Point mutations in a minibinder against the bacterial histidine biosynthesis bifunctional protein HisIE

Target sequence, from HisIE: MQLLEKLHFNEKGLIPAVIADATDGKALTLCYMNKDAVVKTIETGKIHVFRRSQNRLMLKGETSGHIQSVKRIYFDCEGNSLVFMVEQHVAACHAGYKSCYYREYIPQTNSIQVVEEKVFDPENVYK

Starting binder, 81 residues: SNMTAPEIVDYYINLAIEEALKAKSKEEAREVLKKYKELMAEALMAAFGGPELKYDPDIYDLLSEYEYKMREDIREALKNQ

Folding the sequences together gives this model.
Amino acid sequence: MQLLEKLHFNEKGLIPAVIADATDGKALTLCYMNKDAVVKTIETGKIHVFRRSQNRLMLKGETSGHIQSVKRIYFDCEGNSLVFMVEQHVAACHAGYKSCYYREYIPQTNSIQVVEEKVFDPENVYK
Amino acid sequence: SNMTAPEIVDYYINLAIEEALKAKSKEEAREVLKKYKELMAEALMAAFGGPELKYDPDIYDLLSEYEYKMREDIREALKNQ
């Protein structure tokens, strides 16, 4: 595939990938992919990662069902990183937020503020 | 020692369910989930995290998946009670 010819994988065989919402362009999370994870992601249209702790490819959201369906693929000018525009099912963040980037740092006041709403309550064990 | 990640997860999920079924309030059941999420995370990090994996975004994503599973398994057990 032509894309792999343009990419630079680091000394551990990984490339960083920003996952962003296809609807509004907001960043959702950052993950790292080996070559096989990039190929599998493109072939299936769903984000896959290589999990070093399990020494295998895994579908992101495999257990939770919080799948990320790929809509568009970008790479940077040097081929050192990727951006996947995705349709996010439910949440990318275990704290119940759609995005892992739910906190904003405000330099003017040196303060931190939550700027997203939860899409599920990760502490609720009742319906 | 030689437990796999799924075996560690199953061990702590089963303990969490057992304790949640004995909970006397909704608040107590939420504290059971919080307790066992932390114990499971510590066990997985001790077994598979290592210093070089401590700040690996992919290891935290994996932990998030198992925490979600624990929550859903408790919800299912309480629903069937």

The site comprises target strand residues V49 to R51 and M58, together with loops bearing R52 to Q54, K60 to H66, H94 and F120 to K127. It offers basic side chains, exposed backbone and several nonpolar surfaces. Binder helix 4 runs across the site, while helix 2 mainly meets the target's C-terminal segment. All structures and outcomes described here are computed predictions rather than experimental measurements. Each mutant is made from the current lead, initially the starting binder, and compared with it.

Swapping in D58W and E65N is predicted to give a weaker binder. In helix 4 of the current lead, D58 makes a backbone hydrogen bond to target R51, and E65 hydrogen-bonds to the target backbone from E62 to S64. The mutant cannot be placed reliably. Tryptophan may be too bulky, or asparagine too short to reach the loop, and neither is kept.

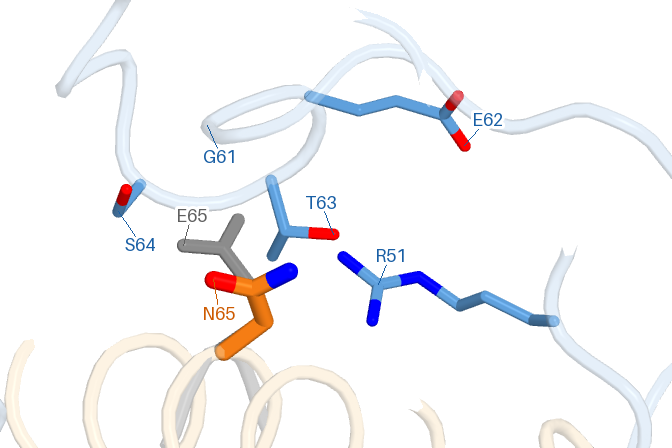
E65N overlaid on the earlier pose near target R51 and G61 to S64, with the old side chain gray, the new one orange and target residues blue. Here and below, any dashes link polar atoms that lie close in one sampled model; only those that persist from model to model count as bonds in the text.

For K34R, the predicted change in binding is negligible. K34, in helix 2, has no consistent partner on the target, whereas arginine forms a salt bridge with target E123. An exposed ion pair may gain little over the same charges in water. The current lead stands.

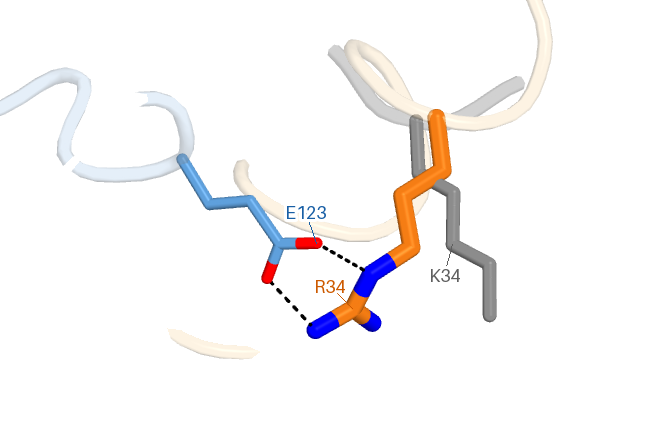
K34R beside target E123.

If K79E is built into the binder, the target is expected to find it an essentially unchanged partner. K79, near the end of helix 4, lies close to the like charge of target K127. Glutamate removes that pairing but only grazes K127, and binder R71 loses its hydrogen bond to the backbone of target D121. The mutation is not retained here.

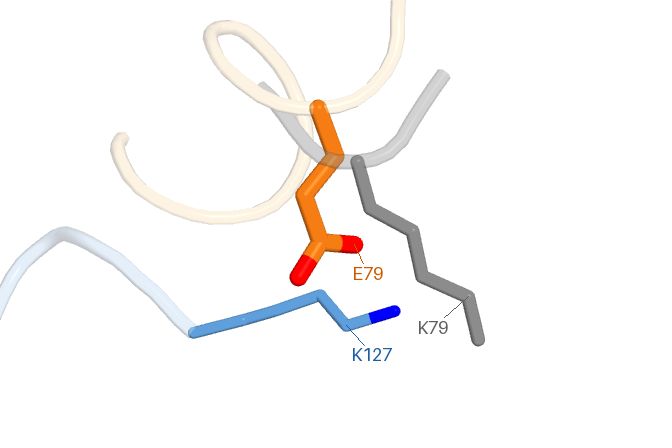
K79E beside target K127.

Together, D61A and Y66A make the design bind worse in the prediction. In helix 4, D61 forms salt bridges with target R51 and K60, and Y66 hydrogen-bonds to target Q54. Alanine side chains can supply neither interaction, and no dependable complex emerges. The pair is dropped, with the share of each mutation unresolved.

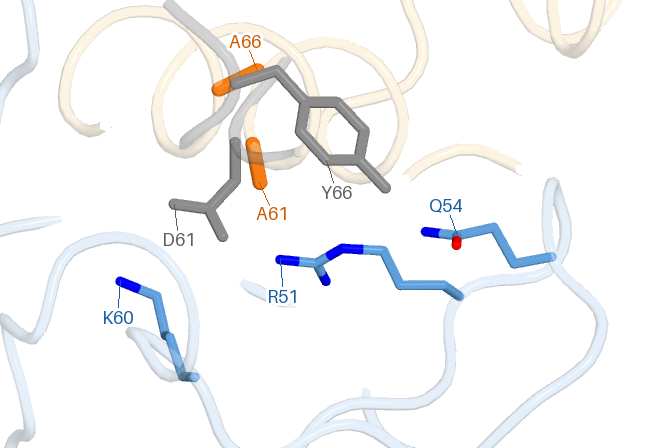
D61A and Y66A with target R51, Q54 and K60.

Introducing D61P is predicted to leave a weaker binder. Proline removes the carboxylate that pairs with target R51 and K60, and it may also distort helix 4. The mutant's placement is too uncertain to distinguish these effects, and D61 stays.

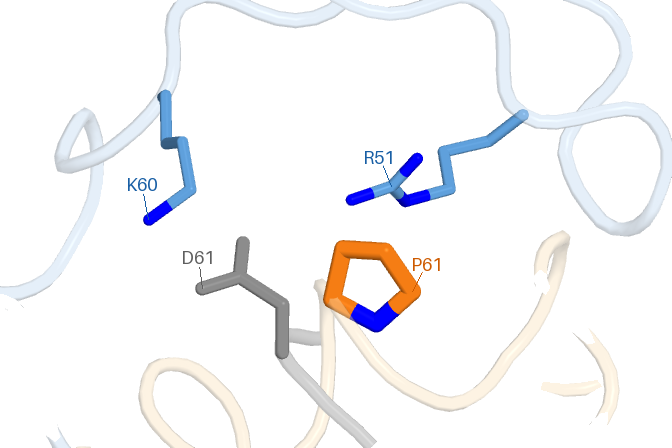
D61P with target R51 and K60.

For I59F, the computed change in binding is a large increase. I59, in helix 4, makes no persistent target contact, and phenylalanine only brushes target S53. Neighboring binder D58, however, gains packing and a salt bridge with target R51, while binder R30 loses its bonds to target D121 and E123, and binder P57 leaves target Y32. The ring may settle the start of helix 4 in a more favorable position, since its own contact hardly explains the gain. This mutant becomes the current lead.

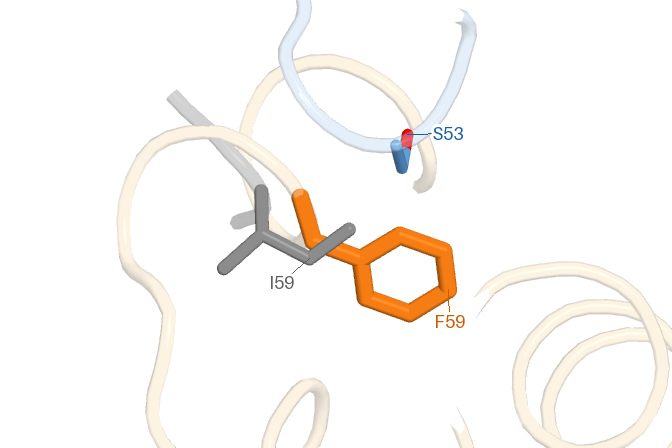
I59F beside target S53.

If D56L is introduced, the target is expected to find the binder a far looser partner. D56, in the loop before helix 4, forms a salt bridge with target R52. Leucine cannot do so, and no clear binding mode is found. Aspartates in such positions often cap a helix, so local structure may suffer too. The mutation is discarded.

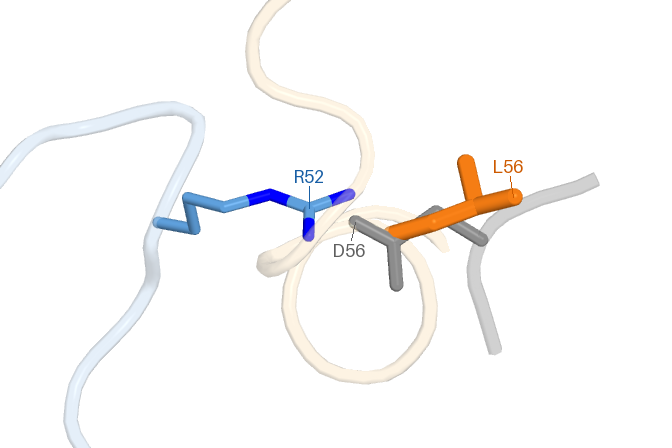
D56L overlaid on the earlier pose beside target R52.

D61L makes the design bind far worse, as modelled. D61 rests against target R51 and pairs with the charges of R51 and K60, whereas the mutant has no well-defined position on the target. Leucine is branched like aspartate but nonpolar, which suggests that this basic patch needs the charge. The current lead is unchanged.

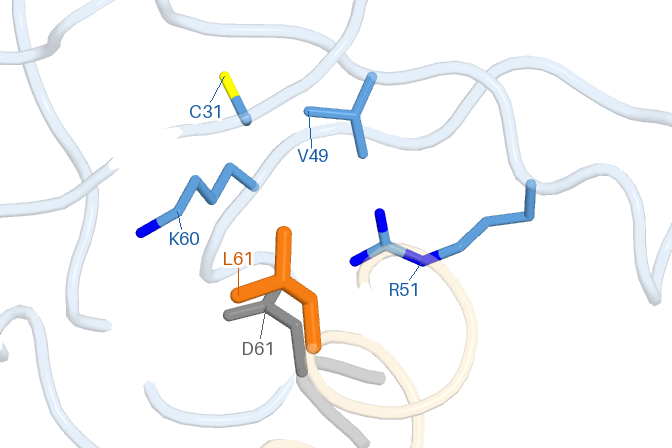
D61L with target C31, V49, R51 and K60.

Swapping in K37I and F59K is predicted to yield a much weaker binder. K37, in helix 2, makes only glancing contact with target P122, as F59 does with target S53, and the mutant cannot be positioned with confidence. Replacing the ring with a positive charge near a basic stretch of the target is a plausible cause, although K37I may contribute. Neither is carried forward.

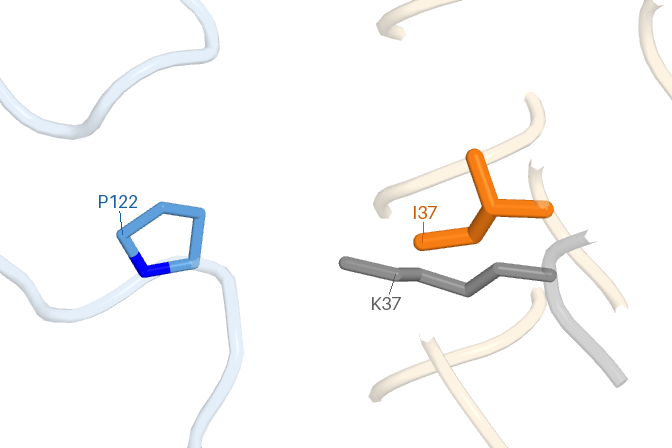
K37I beside target P122.

For L62V, the predicted change in binding is a large decrease. L62, in helix 4, lies against target R51, Q54 and M58, of which valine reaches only R51. Binder R30 regains its salt bridge with target D121, apparently without making up the difference. The longer leucine probably fills this surface better, and it is also more at home in a helix. L62 is kept.

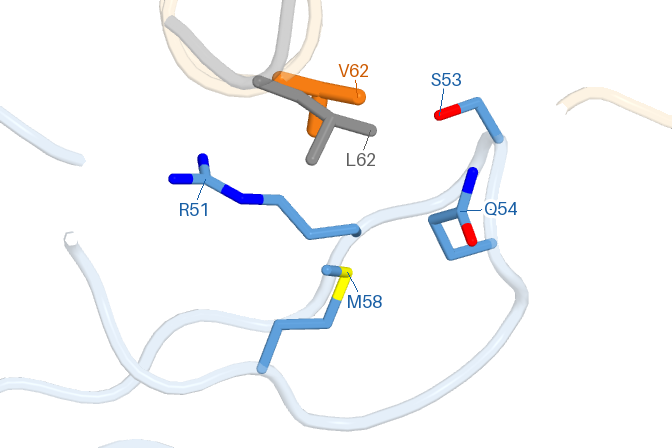
L62V with target R51, S53, Q54 and M58.

If D58E and Y66T are engineered in, the binder is expected to be a much looser partner. E58 lies against target F50 and R51 but lacks the salt bridge and backbone hydrogen bond that D58 makes to R51. T66 gives up the tyrosine's marginal contact with target M58 and T63. Binder L62 also loses target Q54 and M58, although binder R30 and P57 recover their starting contacts. Helix 4 may have shifted in response to either mutation, and both are set aside.

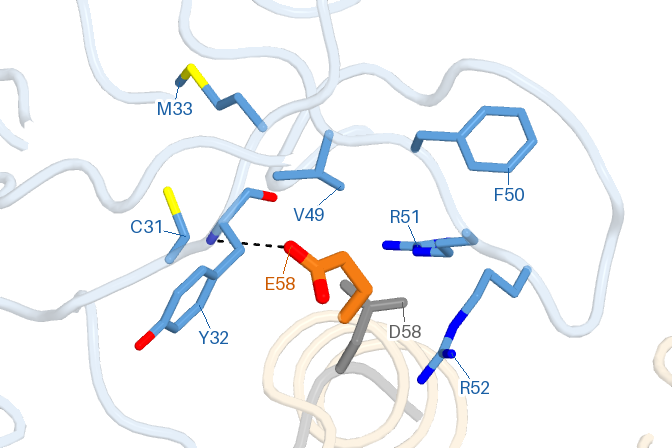
D58E with target C31 to M33 and V49 to R52.

E65V makes the design bind far worse in the prediction. E65 hydrogen-bonds to the backbone of target G61, T63 and S64 and to the S64 side chain. Valine yields no trustworthy complex, presumably because its short, nonpolar side chain leaves these polar groups without a partner. E65 remains.

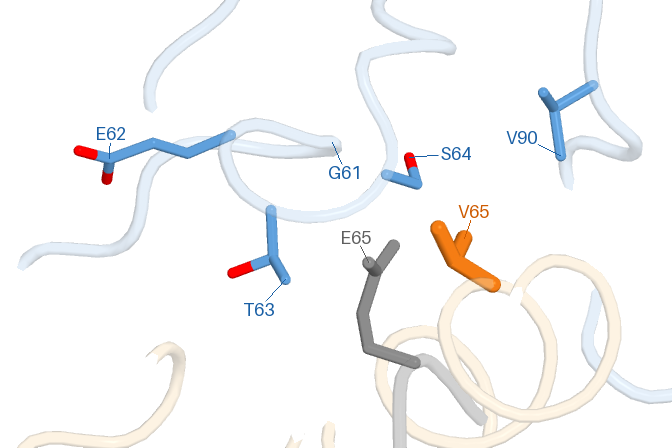
E65V with target G61 to S64 and V90.

Introducing L53K and E65K is predicted to leave a far weaker binder. L53, in helix 3, sits against target S53, and E65 engages the target loop from G61 to S64. How the mutant would dock is unclear. Lysine cannot accept hydrogen bonds as glutamate does, and both mutations add positive charge near a basic site, so either could contribute. The current lead is retained.

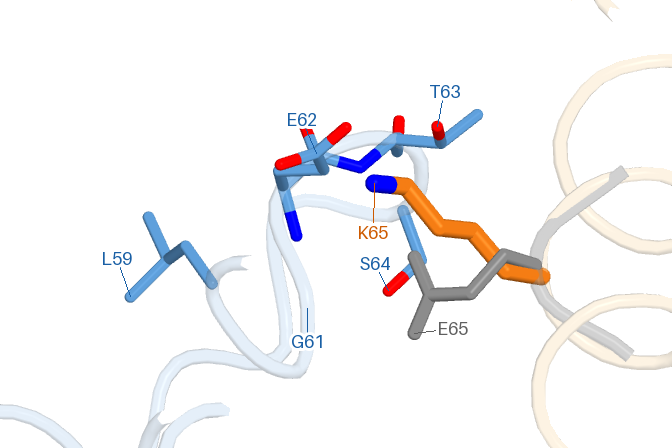
E65K overlaid on the earlier pose near target L59 and G61 to S64.

For S64G in the binder, the computed change in binding is an increase. This helix 4 serine rests on target H94, which glycine scarcely reaches. Binder D61 now hydrogen-bonds to H94, and binder E65 packs against it. Removing the side chain seems to let the histidine approach these neighbors, outweighing the usual cost of glycine in a helix. S64G joins I59F in the current lead.

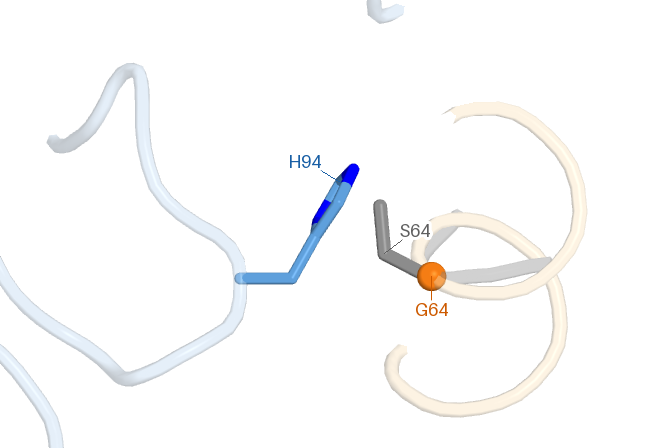
Binder S64G beside target H94.

If D56E and D61L are built in, the target is expected to find the binder a far looser partner. D56 pairs with target R52, and D61 now engages target R51, K60 and H94. The mutant has no reliable bound arrangement. D61L was already damaging alone and could account for this, so tolerance of the longer acid at position 56 remains unknown. Neither is adopted.

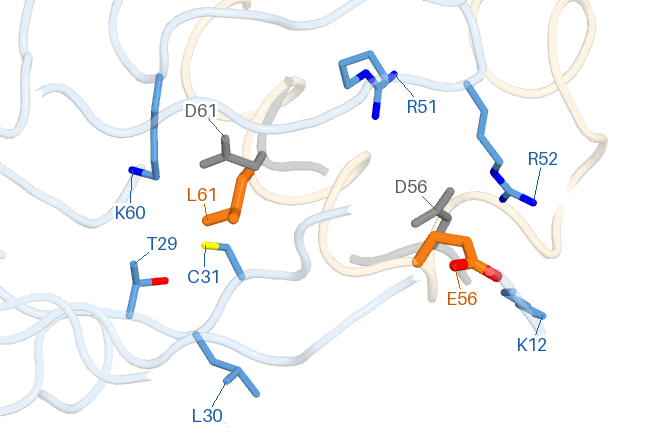
D61L and D56E with nearby target residues, including R51, R52 and K60.

Together, Y60M and K79E make the design bind better, as modelled. At position 60 in helix 4, tyrosine and methionine both merely skim target H94. E79 packs against target K127, replacing a like-charge pairing. K79E alone made little difference in the starting binder, but Y60M is never tested alone and the background has changed, so the gain cannot be assigned to either. Both enter the current lead.

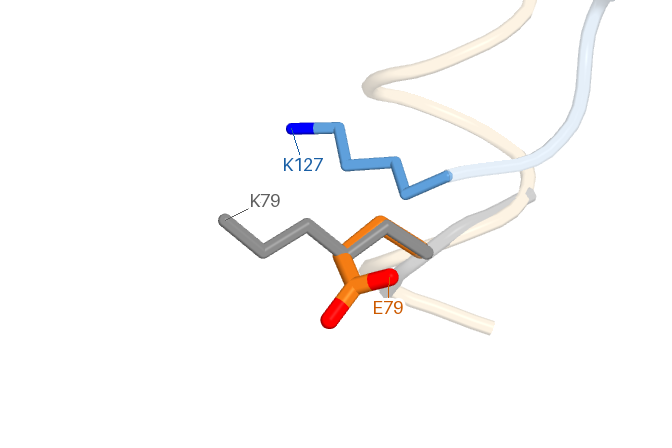
K79E with target K127.

Swapping in Y68S is predicted to give a weaker binder. The helix 4 tyrosine spans target S64, H66 and F120, whereas serine reaches only S64. Binder R30 gains salt bridges with target D121 and E123, and binder R71 trades a hydrogen bond to the D121 backbone for packing against target N124. The lost aromatic surface probably outweighs these adjustments, and Y68 is kept.

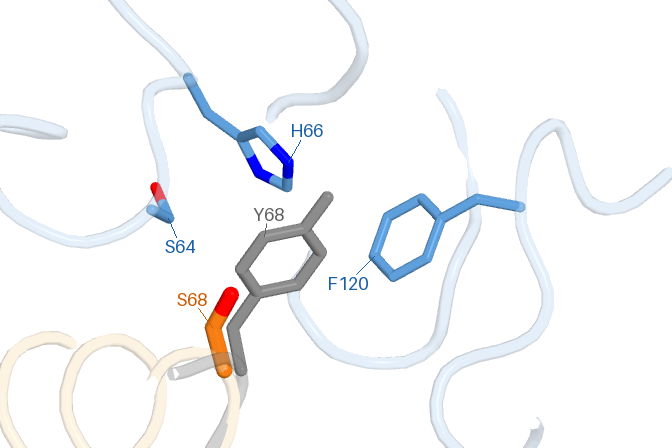
Y68S with target S64, H66 and F120.

For D61T with Y68D, the predicted change in binding is a large decrease. Threonine lacks the charge that D61 presents to target R51 and K60, and aspartate lacks the ring that Y68 lays against target H66 and F120. No convincing complex is obtained. Both losses may matter, and the pair is rejected.

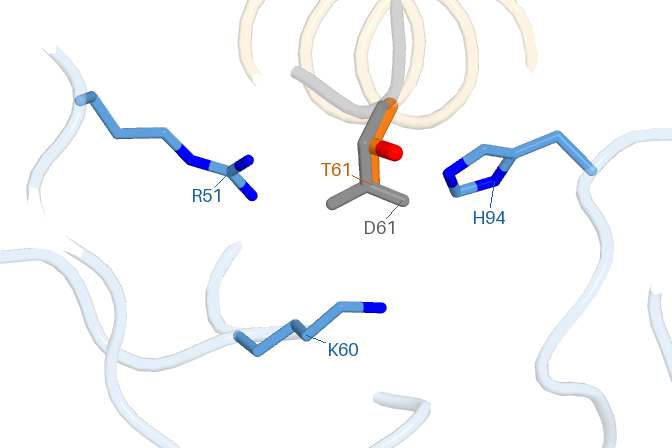
D61T overlaid on the earlier pose near target R51, K60 and H94.

The best design overall carries I59F, Y60M, S64G and K79E. Its interface is modelled with confidence, and it is predicted to bind far better than the starting binder.

Final sequence: SNMTAPEIVDYYINLAIEEALKAKSKEEAREVLKKYKELMAEALMAAFGGPELKYDPDFMDLLGEYEYKMREDIREALENQ

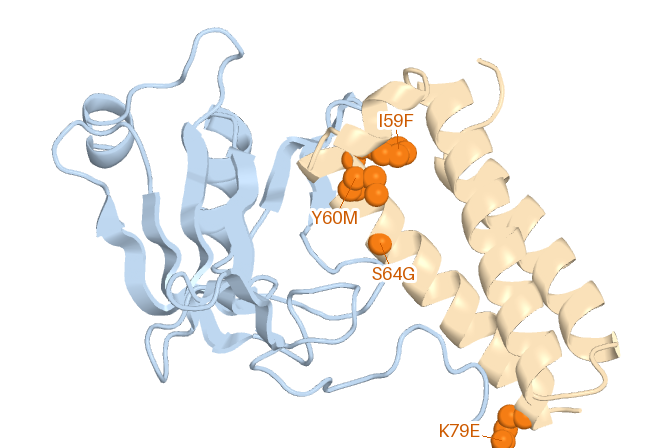
The final complex, with the target pale blue, the binder pale orange and side chains that differ from the start shown as orange spheres.

Against this target, the predictions favor acidic side chains in and just before helix 4: binder D56 near target R52, D58 at R51, D61 among R51, K60 and H94, and E65 at the loop bearing T63 and S64. They also favor side chains large enough to cover the adjoining surfaces, with binder L62 against target R51, Q54 and M58, and Y68 against H66 and F120. Binder K26, A29, L33, R71, I74, R75 and L78 contact the target's C-terminal segment, although no mutant tests them.

At the margins of the binder's interface, the predictions prefer phenylalanine at 59 and glycine at 64, both apparently acting through their neighbors, and methionine at 60 combined with glutamate at 79. An added peripheral salt bridge, as at position 34, brings no evident benefit. They disfavor replacing the acids at 56, 61 or 65 with nonpolar residues, shortening the side chains at 62 or 68, and combinations that bring lysine toward the basic part of the site.